Fitting a nanobody to a Methanolobus cupin protein

A methionine on a strand of the target, a cupin domain-containing protein from Methanolobus, lay among the side chains of the starting nanobody's CDR3 loop. Around it, the site extended over strands, loops and a helical surface. All structures and binding effects described here were computed, and none was measured in a laboratory.

Target sequence: MKALKNDLPKTMESKELITREAEWGDMHVGYETYKQDSEWEPLHKGLPDDLCQCPHWGYLLKGRMKVKYKDHEETVNAGEAYYMEPGHVPFMEAGTELVEFSPMKEYKETMEVINRNFDLIQAKK

Starting nanobody: QVQLVESGGGLVQAGGSLRLSCGASGTDIRFNDMGWYRQASGKQRELVASITLGGRTNYADSVKGRFTISRDNAKNTVYLQMNSLKPEDTAVYYCKASVVRGGAGFVYWGQGTQVTVSS

Computed backbone of the complex, before any changes:
Amino acid sequence: MKALKNDLPKTMESKELITREAEWGDMHVGYETYKQDSEWEPLHKGLPDDLCQCPHWGYLLKGRMKVKYKDHEETVNAGEAYYMEPGHVPFMEAGTELVEFSPMKEYKETMEVINRNFDLIQAKK
Amino acid sequence: QVQLVESGGGLVQAGGSLRLSCGASGTDIRFNDMGWYRQASGKQRELVASITLGGRTNYADSVKGRFTISRDNAKNTVYLQMNSLKPEDTAVYYCKASVVRGGAGFVYWGQGTQVTVSS
Repeated sequence: MKALKNDLPKTMESKELITREAEWGDMHVGYETYKQDSEWEPLHKGLPDDLCQCPHWGYLLKGRMKVKYKDHEETVNAGEAYYMEPGHVPFMEAGTELVEFSPMKEYKETMEVINRNFDLIQAKK
Repeated sequence: QVQLVESGGGLVQAGGSLRLSCGASGTDIRFNDMGWYRQASGKQRELVASITLGGRTNYADSVKGRFTISRDNAKNTVYLQMNSLKPEDTAVYYCKASVVRGGAGFVYWGQGTQVTVSS
């Protein structure tokens, strides 16, 4: 199976980003367009080492992504394929566009913690 | 644009059952945390039941064993099966979707559906 960007259904559209997502086999497929800088770090609390353990494979179509690991950092530029190893926190610059593949099981486990952290932050407001 | 539309509310006698539906558009519930909340007149809105994108459920103590949250990803719809209804369950019931994307959180609410349980 295959898709152009616009064949993937939108799952989010906002001032910050557009996401298009599908589940293909046991993989989460995400096509992400960042209109603003992303900031994931506060939402990782409670993950092992407060880092995302879900591996990602992808290709950066436009822009730049920085990936922070426990003891080093990596920059991915447009035109590069990437493997984002477990134990990371990503940062996407505004203008970044990418396609990313992640094992669905690990994706769900990570997002459950991240969503819970967001809900806790909203409840304190 | 994400929209949530509740249906299935109405008037029912105590001990009866209702099934609420929440149809979603503009998103895929497969990738969202979904929930049902209710608000009785003069009270604050409270969680009734939730289901995570991984399928883990949570229930308010007052509804455990009587209510069941479920979802049908193919229909992009979340359900609340309400059994053994009590007058205390009378409220407006709201569907909620929540998701974190790009480090930002997004929350969507439906317009609500009235459930009235007569004694």

Residues are numbered sequentially along each chain, without an antibody numbering scheme. The methionine was target M12, met by binder V99, R101, F106 and Y108. CDR1 lay against the strands around target E21 and E23, while CDR2 gathered around helical E112. Each step changed the incumbent, the best design so far, and was compared with it.

The first step was A104I, in the binder's CDR3, where alanine made no steady target contact. The variant scored above the starting design and became the incumbent. Isoleucine rested against target E16 and E39, although binder G54 lost a backbone hydrogen bond to target E112. Glutamate has a nonpolar stem below its charged tip, and covering those stems probably supplied useful packing.

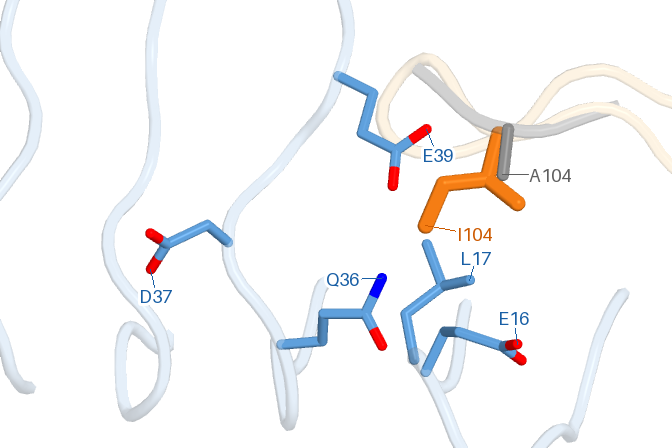
A104I near target E16 and E39, with the old side chain gray, the new one orange and target residues blue. Only one of the repeated predictions is pictured each time, with dashes for its possible hydrogen bonds; some don't hold up in repeat predictions, and the text doesn't count them.

Next came R101I. This CDR3 arginine lay against target M12, L17, T19 and E21, forming a salt bridge with E21. The swap scored below the incumbent. Isoleucine kept L17 and T19 and reached target W40, but gave up M12 and E21. Arginine's combination of a long stem and a positive tip seemed better suited to this partly oily, partly acidic patch.

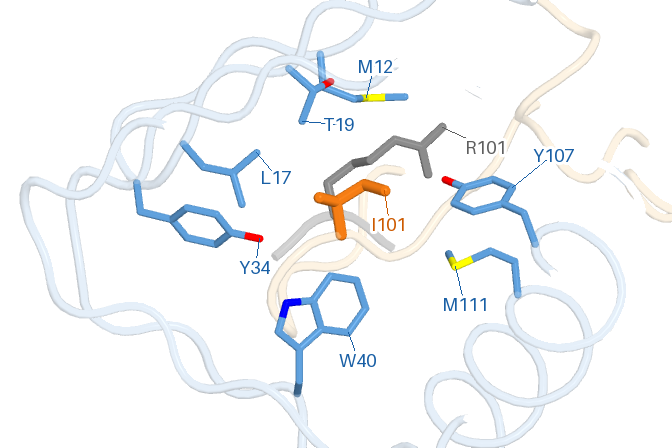
R101I among target M12, L17, T19 and W40.

T27D+S98T changed two of the binder's hydrogen-bonding residues: T27 in CDR1 bonded to the backbone of target T11, and S98 in CDR3 to target D119. Together they scored below the incumbent. T98 preserved its bond and added contact with target F118, but D27 found no steady partner, and nearby binder R30 lost its salt bridge to target E23. Disturbing CDR1 may have been the cost, though neither swap was tested alone.

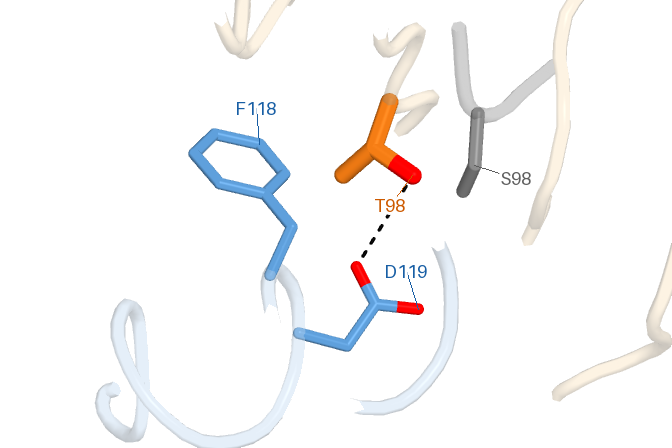
S98T beside target F118 and D119.

V107I lengthened a CDR3 side chain that touched helical F118 and Q122 of the target. It scored above the incumbent and was carried forward with I104. Isoleucine had the same partners, so its extra carbon may simply have fitted them more closely. Elsewhere, binder G54 regained its bond to target E112, while binder S98 lost its bond to target D119.

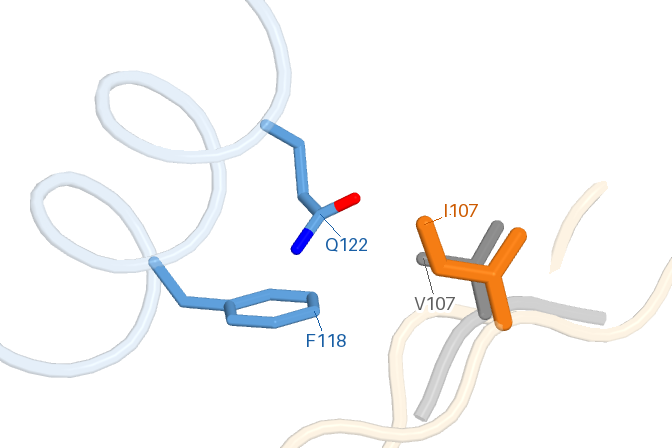
V107I against target F118 and Q122.

The following step, F106N, replaced a CDR3 ring spread across target M12, S14, E16 and L17. The result fell far below the incumbent. Asparagine retained only M12, and binder T27 and L53 lost their contacts with target T11 and K108, respectively. A small polar amide probably could not cover the surface that the ring had buried.

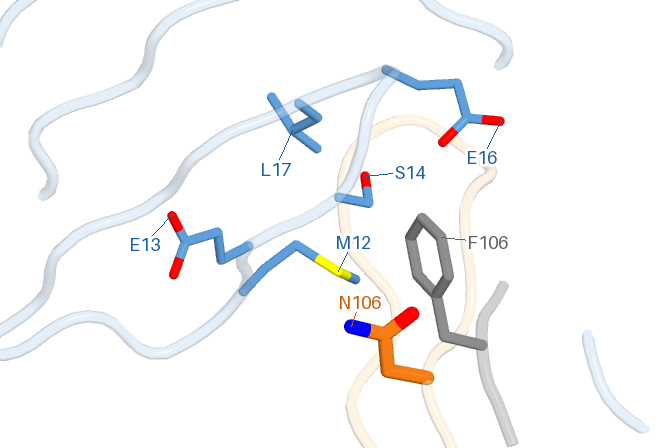
F106N beside target M12, S14, E16 and L17.

G102I added a side chain to a CDR3 glycine whose backbone hydrogen-bonded to that of target E39. This design scored far below the incumbent. Isoleucine reached target W40 and M92, but the backbone bond vanished, and binder I104 moved from target E39 toward L17. The new hydrophobic contacts apparently came at the price of rearranging the loop.

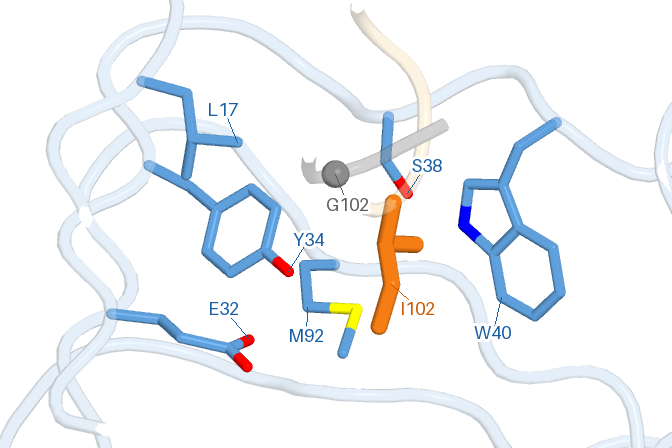
G102I near target W40 and M92.

F106L offered a nonpolar replacement for the ring covering target M12, S14, E16 and L17. It scored below the incumbent, though by less than F106N. Leucine likewise held only M12, with the same losses at binder T27 and L53. Hydrophobic character seemed to help, but the breadth of phenylalanine probably mattered as well.

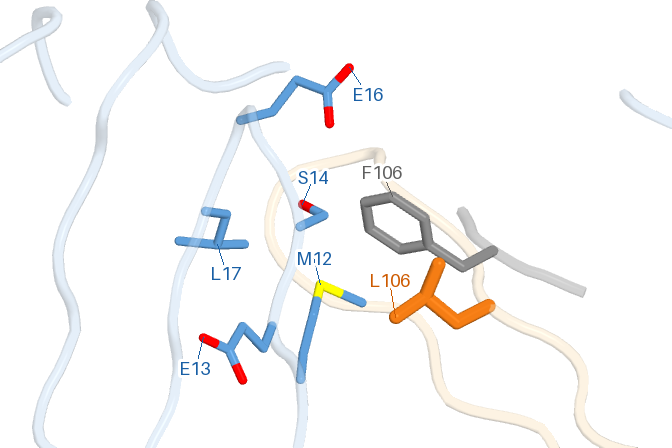
F106L with target M12, S14, E16 and L17.

I104R+G105D placed opposite charges side by side in CDR3. Binder I104 had rested on target E16 and E39, while G105 only grazed target F118. The pair scored far below the incumbent. No reliable bound arrangement was predicted, so contacts could not explain the result. Lost isoleucine packing or reduced backbone freedom could each have contributed.

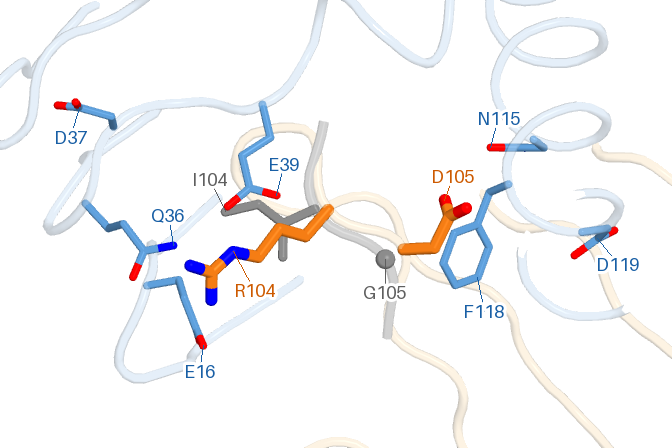
I104R+G105D laid onto the earlier design's pose, near target E16, E39 and F118.

With V100I, a CDR3 valine touching target F118 gained one carbon. The variant scored about level with the incumbent, which stayed in place. Isoleucine kept F118 and also met target N115. There was apparently room for the larger side chain, but little to gain from it.

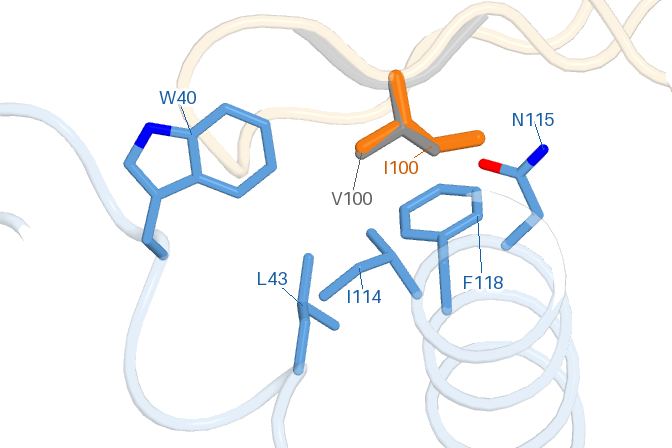
V100I beside target N115 and F118.

G54L+G55D replaced neighboring glycines in CDR2. The backbone of G54 hydrogen-bonded to target E112, which G55 merely brushed. This combination scored above the incumbent and took its place. L54 gave up the bond but lay along target K108, E109 and E112, while D55 had no steady contact. Leucine packing on those long side chains is a plausible explanation, but the paired change left each swap's share unknown.

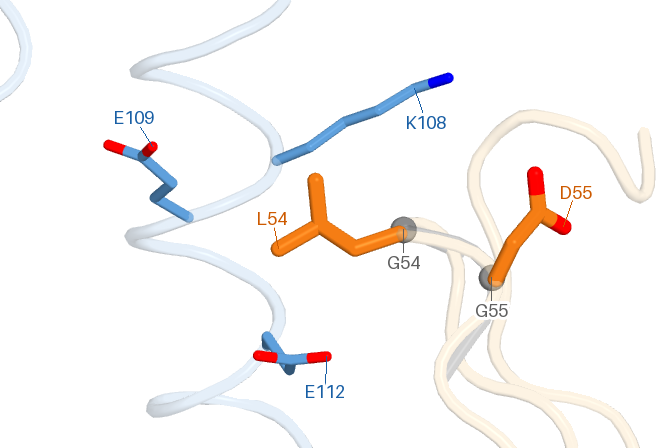
G54L+G55D beside target K108, E109 and E112.

D33V removed a CDR1 aspartate that touched and hydrogen-bonded to target N115 while sitting near the like charge of target D119. The design scored below the incumbent. Valine still touched N115 but could not make the bond, and binder L53 lost contact with target E112. The hydrogen bond was probably worth more than any relief from repulsion.

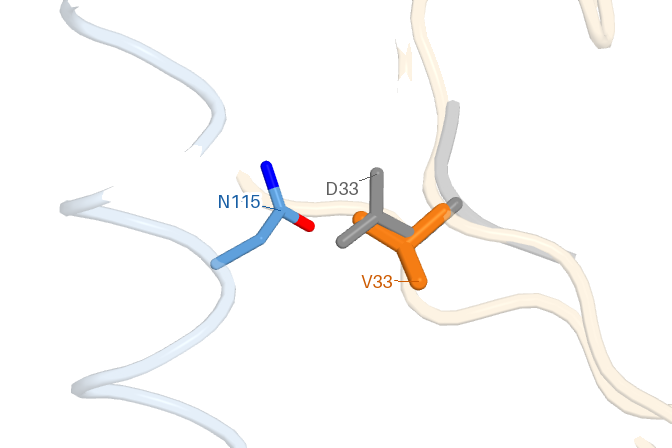
D33V against target N115.

G102K put a long, positive side chain on the glycine that bonded to the backbone of target E39. Its score came in below the incumbent's. Lysine reached target Y34 and formed salt bridges with target E32 and E100. As with isoleucine, however, the backbone bond and binder I104's contact with E39 disappeared, suggesting that even complementary charges could not repay the change in the loop.

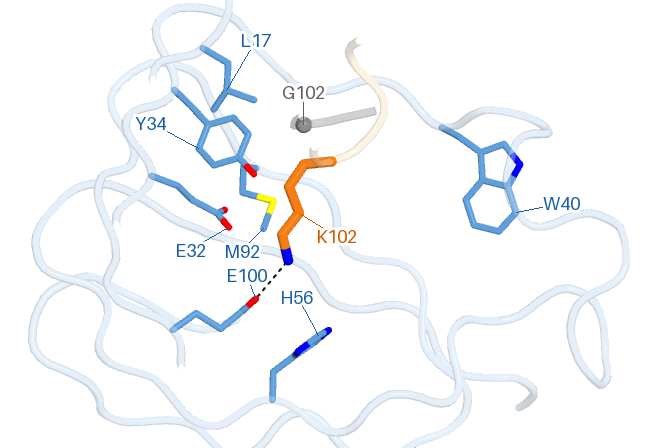
G102K among target E32, Y34 and E100.

L54W enlarged the CDR2 leucine lying on target K108, E109 and E112. Tryptophan scored below the incumbent. It kept those partners and added target K105, so the contacts did not explain the decline. The rigid, bulky ring may have fitted the helical surface less comfortably.

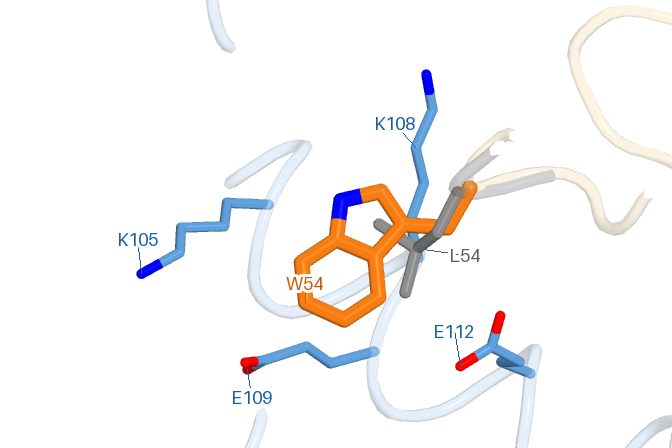
L54W along target K105, K108, E109 and E112.

G102P exchanged the flexible glycine bonded to target E39 for a residue with a constrained backbone. The variant scored below the incumbent. Proline touched target Y34, W40 and M92 and made a backbone hydrogen bond to target S38. Once again the E39 bond and binder I104's contact with E39 were lost, consistent with a loop that needed glycine to sit as before.

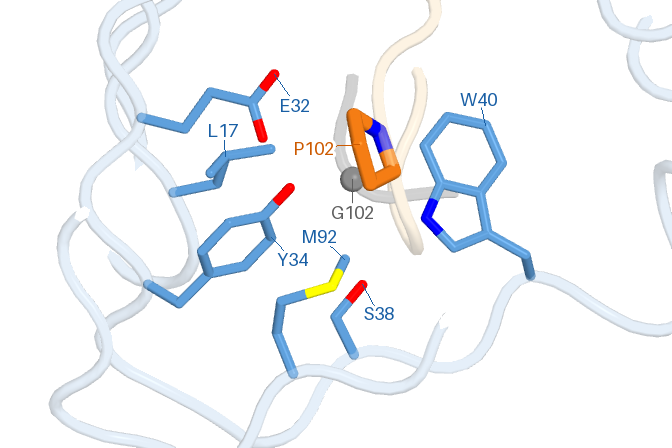
G102P near target Y34, S38, W40 and M92.

G26R+G102D combined a CDR1 swap, at a glycine skimming target K10, T11 and M12, with another at the CDR3 glycine bonded to target E39. The design scored far below the incumbent. R26 hardly engaged the target. D102 hydrogen-bonded to target Y34, W40 and S38, but both binder positions 102 and 104 lost E39. This matched the other replacements of G102, although a cost from R26 could not be excluded.

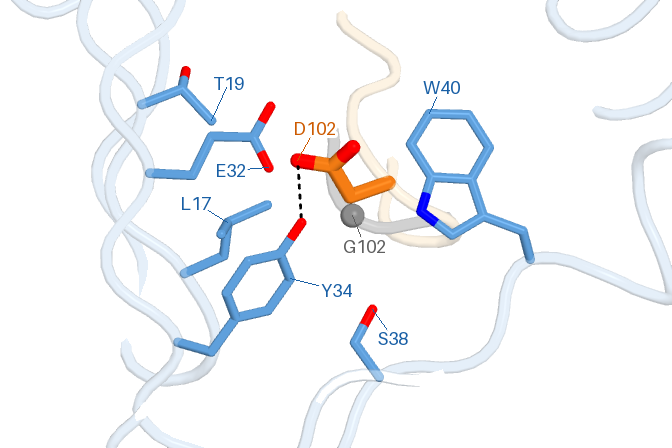
G102D beside target Y34, S38 and W40.

The best design overall carried A104I+V107I+G54L+G55D. It scored far above the starting nanobody, and its interface was predicted with confidence.

Final nanobody: QVQLVESGGGLVQAGGSLRLSCGASGTDIRFNDMGWYRQASGKQRELVASITLLDRTNYADSVKGRFTISRDNAKNTVYLQMNSLKPEDTAVYYCKASVVRGGIGFIYWGQGTQVTVSS

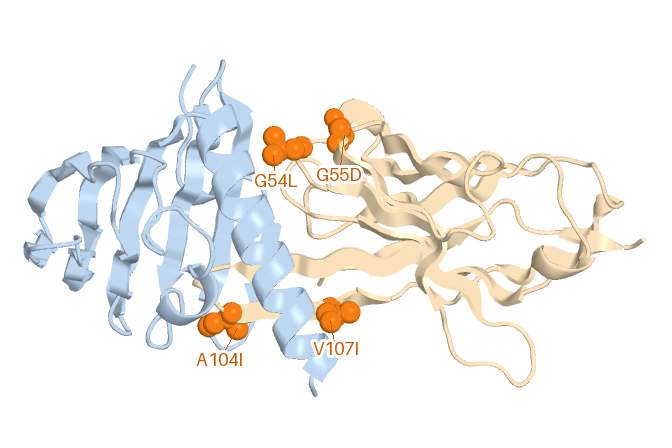
The final complex, with the target pale blue, the binder pale orange and side chains that differ from the start as orange spheres.

For this target, the predictions favored a CDR3 with a broad aromatic ring at 106 over target M12 and L17, arginine at 101 reaching target E21, and glycine at 102 bonded to the backbone of target E39. Isoleucine suited binder 104, against target E16 and E39, and binder 107, against target F118 and Q122. Either valine or isoleucine served at binder 100.

In CDR2, the predictions favored L54, accompanied by D55, along the target helix, where binder T52 and R56 made polar contacts with target E112. In CDR1, they favored keeping D33 bonded to target N115. Binder T27, R30 and F31 also remained in the interface, though none was varied alone. The changes to avoid were the smaller side chains tried at binder 101 and 106, valine at 33, tryptophan at 54, the charged pair at 104 and 105, and every tested replacement of G102. Added packing tended to help predicted binding when the existing loop contacts largely survived.